# Shaping a nanobody against a CdiI immunity protein

Our target is a protein from Alteromonadales that contains a CdiI immunity domain, and the chain we use may be just one domain of it. The site we will look at is a mostly helical surface with connecting loops, where acidic and polar side chains lie among aromatic and aliphatic ones.

Here is the target: MNRLQALNEIINFGSNLELAAIRIHEFPFDTDEELITINRHHVEKVLKMFISGEISDEQVEQWANFIEGREDLNYDVFGNLIYILANPVLEGKLSISKARKFLDAI

And here is our starting binder, a nanobody: QVQLQESGGGLVQPGGSLRLSCSASGSSSFIFKMGWYRQALGKQRELVANINSGRLKTYIDSVKGRFTISRDNAKNMVYLQMNSLKPEDTAVYFCNARAFSYRRFGKSVDYWGQGTQVTVSS

Structure prediction before any mutation:
Amino acid sequence: MNRLQALNEIINFGSNLELAAIRIHEFPFDTDEELITINRHHVEKVLKMFISGEISDEQVEQWANFIEGREDLNYDVFGNLIYILANPVLEGKLSISKARKFLDAI
Amino acid sequence: QVQLQESGGGLVQPGGSLRLSCSASGSSSFIFKMGWYRQALGKQRELVANINSGRLKTYIDSVKGRFTISRDNAKNMVYLQMNSLKPEDTAVYFCNARAFSYRRFGKSVDYWGQGTQVTVSS
Repeated sequence: MNRLQALNEIINFGSNLELAAIRIHEFPFDTDEELITINRHHVEKVLKMFISGEISDEQVEQWANFIEGREDLNYDVFGNLIYILANPVLEGKLSISKARKFLDAI
Repeated sequence: QVQLQESGGGLVQPGGSLRLSCSASGSSSFIFKMGWYRQALGKQRELVANINSGRLKTYIDSVKGRFTISRDNAKNMVYLQMNSLKPEDTAVYFCNARAFSYRRFGKSVDYWGQGTQVTVSS
């Protein structure tokens, strides 16, 4: 599994997520090279998975913190939403009602 | 394991300044967020400021404009510059590091320093 494959598995909550999470630490996270841009599909999938109960609010938080912590990911279009999801201590715990509102706004 | 070492606490007059430092060392290098929490006598530990590896900074409202968090990723150091200190800032300040669990995405581990006392007295 290469760097791009590991990034894609994590941002998409793919079937190889656990392997990708181990493998991603073999690659630098503070690089100048932006490899993937976070798009509407990435955000929609995560919010829908949370609403369906497939993933927890803690998994959404870690996903958002992962994205914020990687320089090889561009998330500028969704910067405010990803900040909110990464910071439940300040912005409140994610709820199904909030997630539905976020889905409507994107 | 991550070990955190704080320094820079002390006694200061109201309106004064202090700079806290925290170094992170150890074999687990999956730290994604570092920050400062504080605990006043008889109160629960509260967040003060966080910074991630991408240098995004967050603060509680009561310290915005007075405190600045910064990070040196190469050294795994985090700093808290505290200006315009008030008596209500008196607390033990704890460095925190949050790391991804090696085997379970969506789980995190919190590491804590021993704390450094900050006292602001009139």

Numbering runs sequentially along each chain and follows no antibody scheme. Every structure and effect on binding here is a computed guess, presumably a reasonable one, and nothing has been measured. Each round makes substitutions in the best design so far, which we call the template.

## Round 1: Leu56Ala, Thr58Ala and Arg103Ser

We begin with Leu56Ala and Thr58Ala in the binder's CDR2 loop and Arg103Ser in CDR3. The starting nanobody cannot be placed reliably on the target, so the old residues have no contacts we can trust.

With these substitutions, predicted binding comes out stronger, and the variant becomes our template. Ala56 rests against target Glu68, Ala58 meets target Tyr83, and Ser103 grazes target Glu18. Smaller side chains may let the loops approach more closely, though we cannot say which matters most.

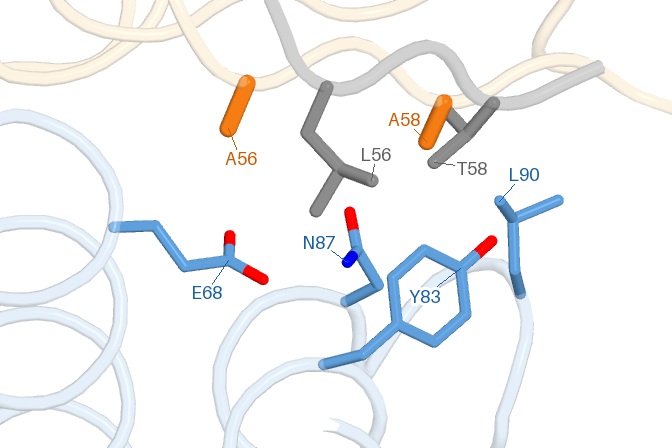
Leu56Ala and Thr58Ala near target Glu68, Tyr83, Asn87 and Leu90, with old side chains in gray, new ones in orange and target residues in blue. These views use one predicted model apiece and draw its polar contacts as dashes; the discussion ignores those that don't recur across predictions.

## Round 2: Phe30Met and Lys57Ala

Phe30Met replaces a CDR1 ring that lies against target His25, and Lys57Ala trims a CDR2 side chain that brushes target Tyr83.

This binder should bind less avidly than the template, so we set it aside. Both new residues keep the old partners. Perhaps a flexible methionine suits the histidine less well than a flat ring does, but losing the lysine could also be responsible.

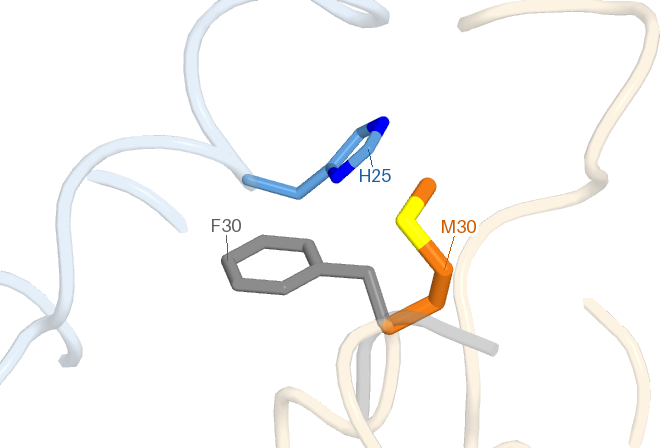
Phe30Met beside target His25, with the old binder laid onto the new pose.

## Round 3: Tyr102Met

Tyr102Met changes a CDR3 residue that has no lasting contact with the target.

The substitution leaves predicted affinity about where it was, and we keep the template. The methionine finds no regular partner either. Elsewhere, binder Ser53 meets target Phe29 and binder Arg55 hydrogen-bonds to the backbone of target Leu73, with no evident net benefit.

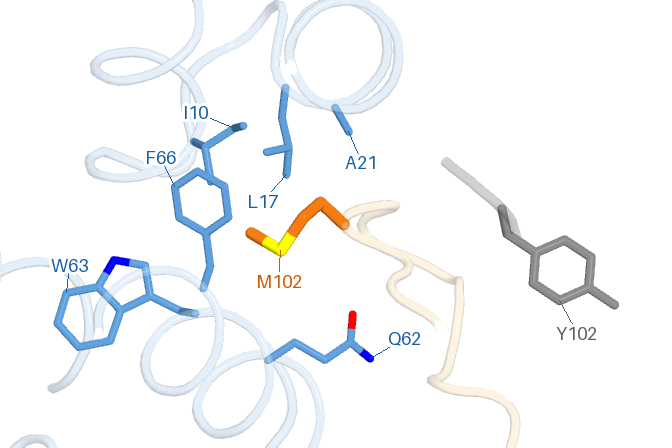
Tyr102Met with target Ile10, Leu17, Gln62, Trp63 and Phe66, the old binder overlaid on the new pose.

## Round 4: Lys107Ser

Lys107Ser removes a positive charge from CDR3, where the lysine just reaches target Glu58.

Next to the template, this variant is predicted to bind about equally well, and we do not carry it forward. The serine skims target Gln62, so we seem to have traded one marginal contact for another.

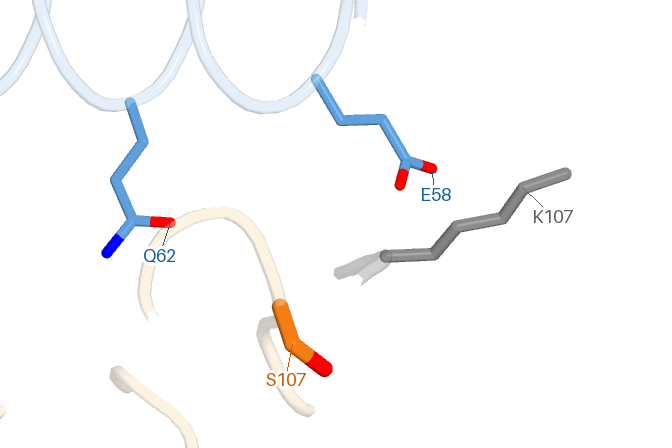
Lys107Ser near target Glu58 and Gln62.

## Round 5: Phe30Pro, Phe100Ile and Tyr102Met

Now we combine Phe30Pro in CDR1 with Phe100Ile and Tyr102Met in CDR3. In the template, Phe30 leans on target His25, Phe100 leans on target Gln62, and Tyr102 has no settled partner.

The modelled complex seems more tightly bound, and all three substitutions enter the template. Ile100 stays against target Gln62, while neither Pro30 nor Met102 holds a contact. Binder Lys107 gains a salt bridge to target Glu58, and binder Ser108 a hydrogen bond to target Gln62. CDR3 may be sitting more comfortably, but no single substitution can claim the credit.

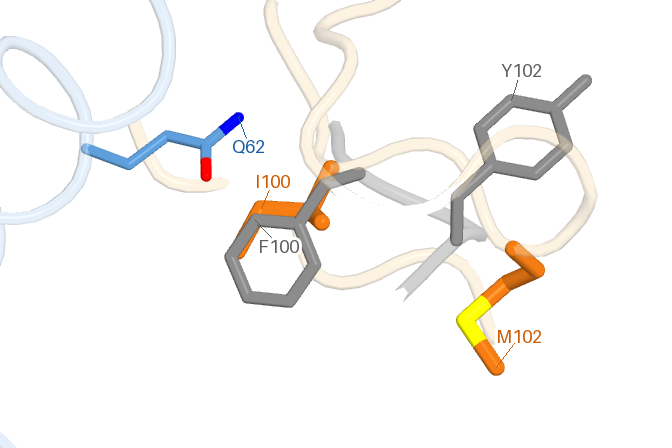
Phe100Ile and Tyr102Met with target Gln62.

## Round 6: Ser53Val and Gly106Tyr

Ser53Val in CDR2 and Gly106Tyr in CDR3 both add bulk. The serine lightly touches target Phe29 and Gly69, and the glycine skims target Ser56, Glu58, Gln59 and Gln62.

With this pair, computed binding comes out far weaker, and the template stands. Yet Val53 presses on target Phe29, and Tyr106 reaches target Ile10, Phe13, Leu17 and Gln62. Meanwhile, binder Phe32 leaves target Glu61, and binder Lys33 stops resting on target Asn65. The added bulk may win its contacts at the expense of the surrounding fit.

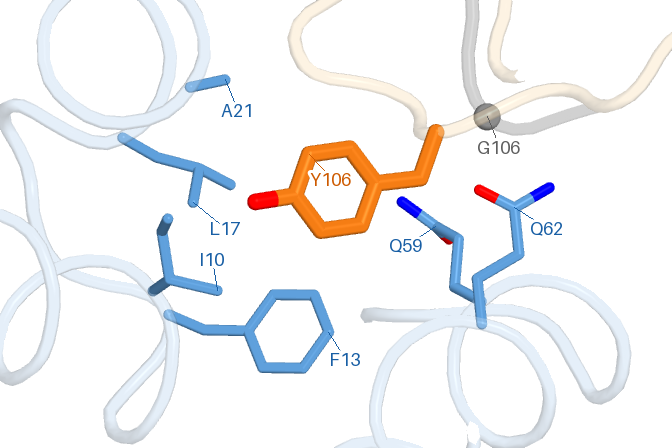
Gly106Tyr among target Ile10, Phe13, Leu17, Ala21, Gln59 and Gln62.

## Round 7: Phe32His, Lys57Val and Ser108His

Phe32His alters a CDR1 ring lying across target Glu61, Gln62 and Asn65. With it come Lys57Val, at the fringe of target Tyr83, and Ser108His, where the serine hydrogen-bonds to target Gln62.

We expect this binder to bind far less avidly than the template, and we drop it. It has no dependable placement on the target, so there are no new contacts to tell us which substitution does the damage.

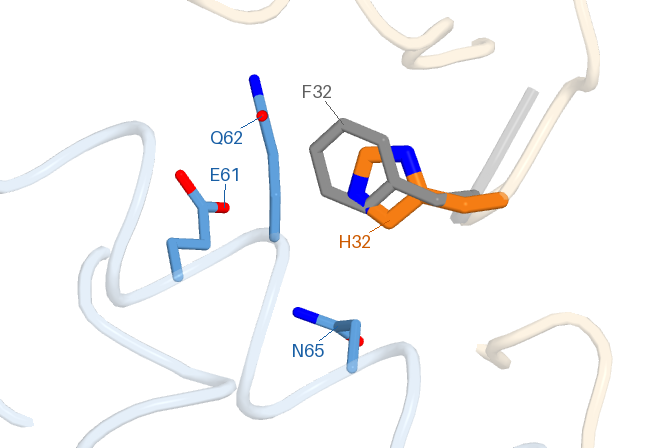
Phe32His with target Glu61, Gln62 and Asn65, the variant laid onto the earlier design's pose.

## Round 8: Pro30Phe

Pro30Phe returns the original residue to CDR1, replacing a proline that makes no persistent contact.

This change increases the binder's predicted affinity, and we adopt it. The ring again lies against target His25, which probably favors a broad aromatic neighbor. That suggests the proline was merely carried along by its companions in round 5.

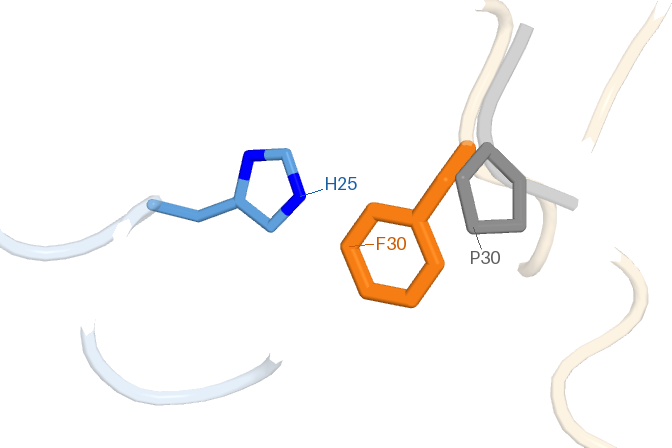
Pro30Phe beside target His25.

## Round 9: Gly54Asp, Ile100Phe and Val109Asp

Gly54Asp changes a CDR2 residue that grazes target Gly69. In CDR3, Ile100Phe enlarges a side chain resting on target Gln62, and Val109Asp puts a charge where there is no regular contact.

Next to the template, the variant is predicted to bind worse, so we leave it. Phe100 spreads over target His25, Gln62 and Phe66, while neither aspartate engages the target. CDR2 gains hydrogen bonds, but binder Arg98 loses a salt bridge to target Glu58, and binder Ser108 its hydrogen bond to target Gln62. Those losses may outweigh the gains.

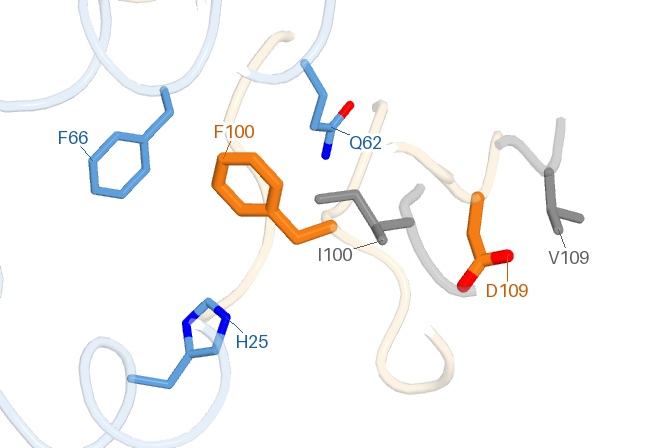
Ile100Phe and Val109Asp with target His25, Gln62 and Phe66.

## Round 10: Gly54Asp

Here is Gly54Asp alone, again replacing the glycine at the edge of target Gly69.

The predicted complex seems more tightly bound, giving us a new template. The aspartate has no stable partner, but the pose shifts. Binder Ile31 meets target Phe29, and binder Asn52 hydrogen-bonds to target Asn65 and Glu68, while binder Phe32 lifts off target Glu61, Gln62 and Asn65. The effect looks indirect, perhaps because replacing a flexible glycine changes the loop's preferred shape. It also points to Ile100Phe, Val109Asp or both as the burden in round 9.

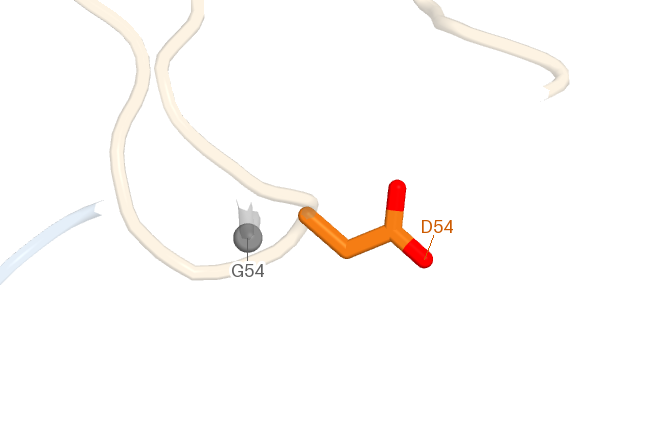
Gly54Asp, with the old binder laid onto the new pose and no target residue near enough to draw.

## Round 11: Ser108Thr

Ser108Thr adds a methyl group to a CDR3 serine that now only brushes target Gln62.

With it, predicted binding comes out far weaker, so the serine stays. The threonine hydrogen-bonds to target Glu58, but the binder moves. Its Ile31 leaves target Phe29, its Lys33 stops resting on target Asn65, and its Arg55 loses the backbone of target Ile67. A branched side chain here may be hard to fit into the template's pose.

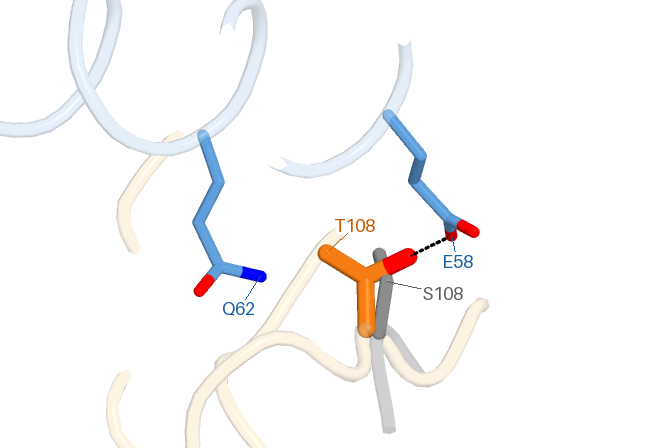
Ser108Thr near target Glu58 and Gln62.

## Round 12: Arg98His, Ser101Ile and Met102Gln

Arg98His, Ser101Ile and Met102Gln all fall in CDR3. In the current template, Arg98 forms a salt bridge with target Glu61, and Ser101 skims target Gln62. Met102 by now nestles among target Ile10, Phe13, Gln62, Trp63 and Phe66.

This binder should bind far less avidly, and we keep the template. In a shifted pose, His98 just reaches target Gln62, Ile101 holds nothing, and Gln102 grazes target Ile22. Binder Phe105 moves onto target Ile10, Phe13 and Leu17. A polar glutamine plausibly suits that greasy patch poorly, though the three effects are entangled.

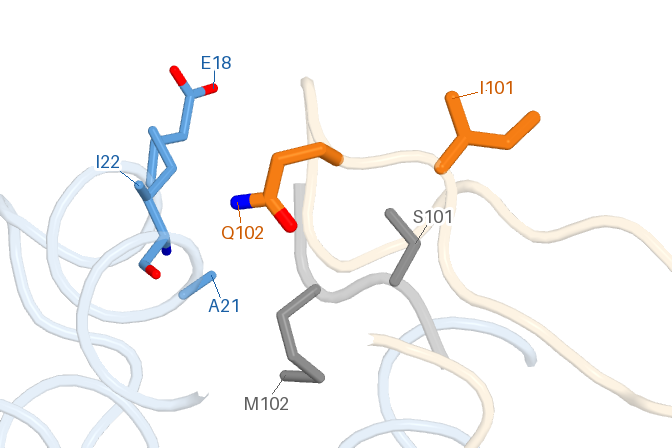
Met102Gln and Ser101Ile with target Glu18, Ala21 and Ile22, the old binder overlaid on the new pose.

## Round 13: Ser28Asn

Ser28Asn changes a CDR1 residue with no consistent target partner.

The substitution does not appreciably alter predicted affinity, and the template remains. The asparagine is just as unengaged. Binder Ile31 loses target Phe29, and binder Arg104 loses its packing and salt bridge with target Glu18, so the contacts do not readily explain the tie.

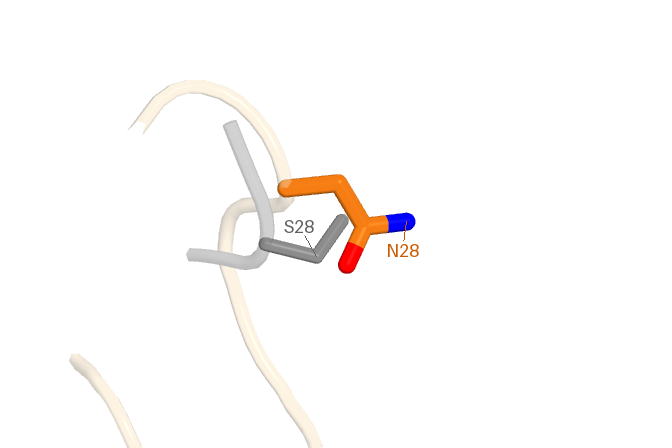
Ser28Asn, with no target residue close enough to show.

## Round 14: Ser53Gly, Ser101Arg and Arg104Phe

Ser53Gly removes a serine that hydrogen-bonds to the backbone of target Glu68, and Ser101Arg enlarges one that brushes target Gln62. Arg104Phe replaces a CDR3 arginine that holds target Glu18 through packing, a salt bridge and a backbone hydrogen bond.

Next to the template, this variant is computed to bind far worse, and we discard it. Gly53 and Arg101 find no lasting partners, and Phe104 settles on target Ala21. The pose shifts, bringing binder Asp54 close to target Glu71. Lost polar contacts and repulsion between these acids could both contribute.

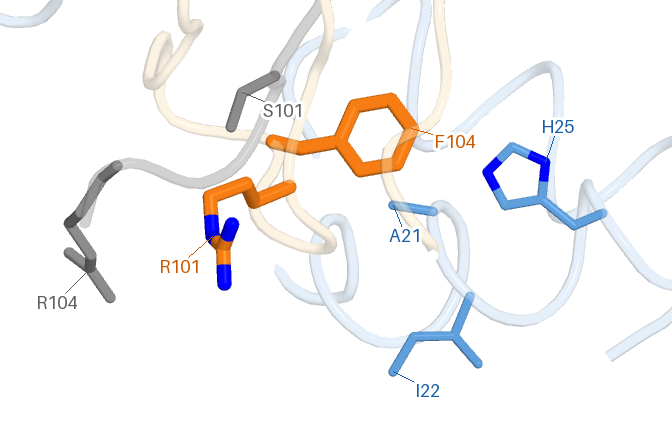
Arg104Phe and Ser101Arg with target Ala21, Ile22 and His25, the old binder laid onto the new pose.

## Round 15: Arg104Trp

Arg104Trp changes only that arginine, the partner of target Glu18.

The modelled complex seems much more loosely bound, so we retain the arginine. Like the phenylalanine, the tryptophan goes to target Ala21 and the pose moves. Binder Ile31 leaves target Phe29, and binder Asn52 loses its hydrogen bond to target Glu68. An aromatic ring cannot pair with the glutamate's charge, and it may draw the loop into a less favorable position.

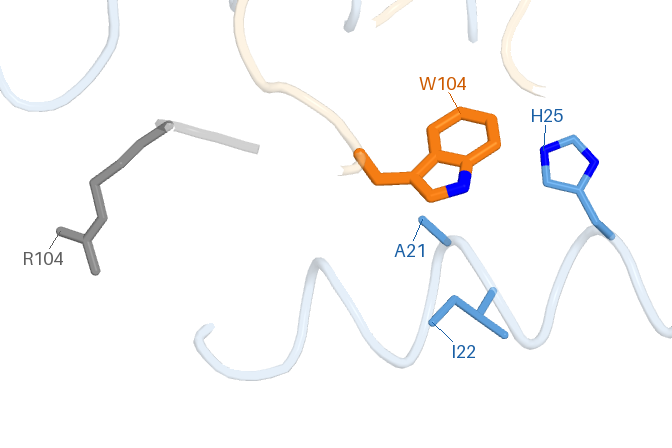
Arg104Trp with target Ala21, Ile22 and His25, the old binder overlaid on the new pose.

## Round 16: Ile31Met and Arg98Gln

Ile31Met changes the CDR1 residue lying against target Phe29, Phe66 and Arg70. Arg98Gln neutralizes the CDR3 residue that forms a salt bridge with target Glu61.

With both, predicted binding comes out stronger, and this becomes the template. Met31 keeps the isoleucine's partners and adds target Gly69, while Gln98 lightly touches target Glu61, Gln62 and Asn65. New hydrogen bonds join binder Asn50 to target Asn87, replacing one from binder Lys33, and the backbone of binder Ser101 to target Gln62. Unbranched methionine may follow this surface more closely, but either substitution could supply the gain.

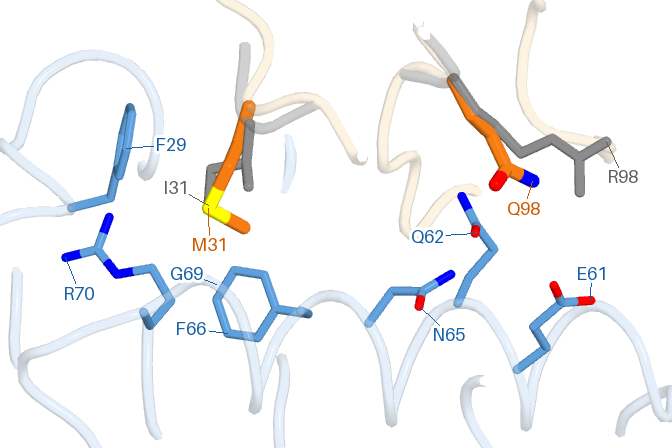
Ile31Met and Arg98Gln with target Phe29, Glu61, Gln62, Asn65, Phe66, Gly69 and Arg70.

## Round 17: Met102Gly

Met102Gly removes the side chain sitting among target Ile10, Phe13, Gln62, Trp63 and Phe66.

The resulting binder is expected to bind far less avidly, so the methionine stays. Glycine holds no contact, and the backbones of binder Ala99 and Ser101 lose their hydrogen bonds to target Gln62. This lone substitution suggests that, in this pose, methionine both covers the hydrophobic patch and steadies the loop.

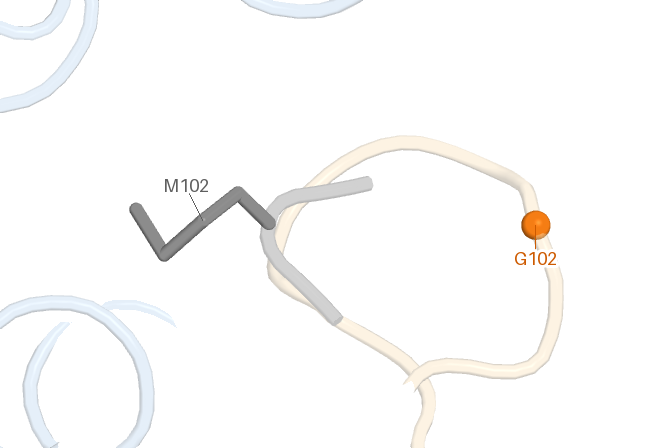
Met102Gly, with the old binder laid onto the new pose and no target residue within drawing range.

## Round 18: Ala56Thr

Ala56Thr puts a branched, polar side chain in CDR2, where the alanine rests against target Glu68.

The change sharply decreases predicted affinity, and we keep the alanine. The variant can no longer be positioned with confidence. Neither could the starting design, with leucine here, so we may infer that there is little room at this position.

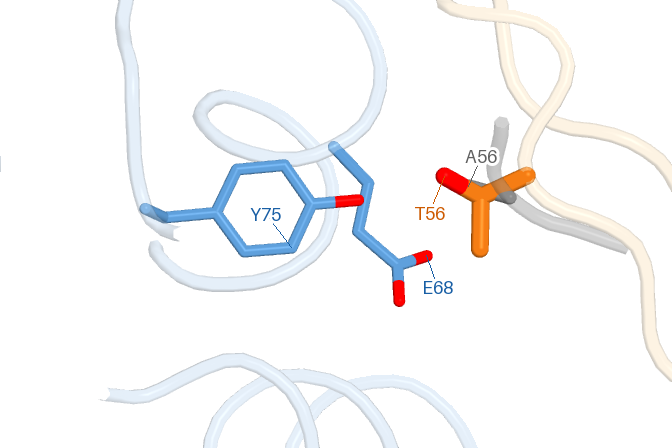
Ala56Thr with target Glu68 and Tyr75, the variant laid onto the earlier design's pose.

## The resulting design and what the target wants

Our best design overall comes from round 16. It carries Ile31Met, Gly54Asp, Leu56Ala, Thr58Ala, Arg98Gln, Phe100Ile, Tyr102Met and Arg103Ser. It is predicted to bind far better than the start, through a confidently modelled interface.

Here is its sequence: QVQLQESGGGLVQPGGSLRLSCSASGSSSFMFKMGWYRQALGKQRELVANINSDRAKAYIDSVKGRFTISRDNAKNMVYLQMNSLKPEDTAVYFCNAQAISMSRFGKSVDYWGQGTQVTVSS

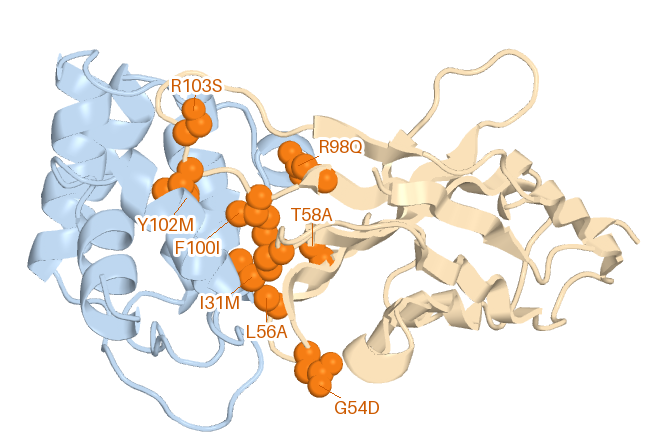
The whole final complex, with the target in pale blue, the binder in pale orange and side chains that differ from the start as orange spheres.

So what does this target want? In CDR3, the predictions favor a flexible hydrophobic side chain, methionine, at position 102, against target Ile10, Phe13, Trp63 and Phe66. They favor arginine at 104, which in the final model hydrogen-bonds to the backbone of target Gly14 and, through its own backbone, to target Glu18. Nearby, binder Ile100 lies on target Asn65 and Phe66, while the backbone on either side holds target Gln62.

In CDR1, they favor an aromatic ring at 30 against target His25, and methionine at 31 against target Phe29 and Phe66, although that methionine is tested only alongside binder Gln98. In CDR2, they favor a small alanine at 56 and aspartate over glycine at 54. The binder's polar Asn52, Ser53 and Arg55 supply hydrogen bonds along the target stretch from Asn65 to Leu73, and its Ala58 and framework Leu47 extend the interface toward target Tyr83, Val89 and Leu90.

The predictions argue against giving the binder a larger residue at 56, an aromatic at 104, glycine at 102 or threonine at 108. Above all, they disfavor substitutions that gain a local contact while dislodging the other loops.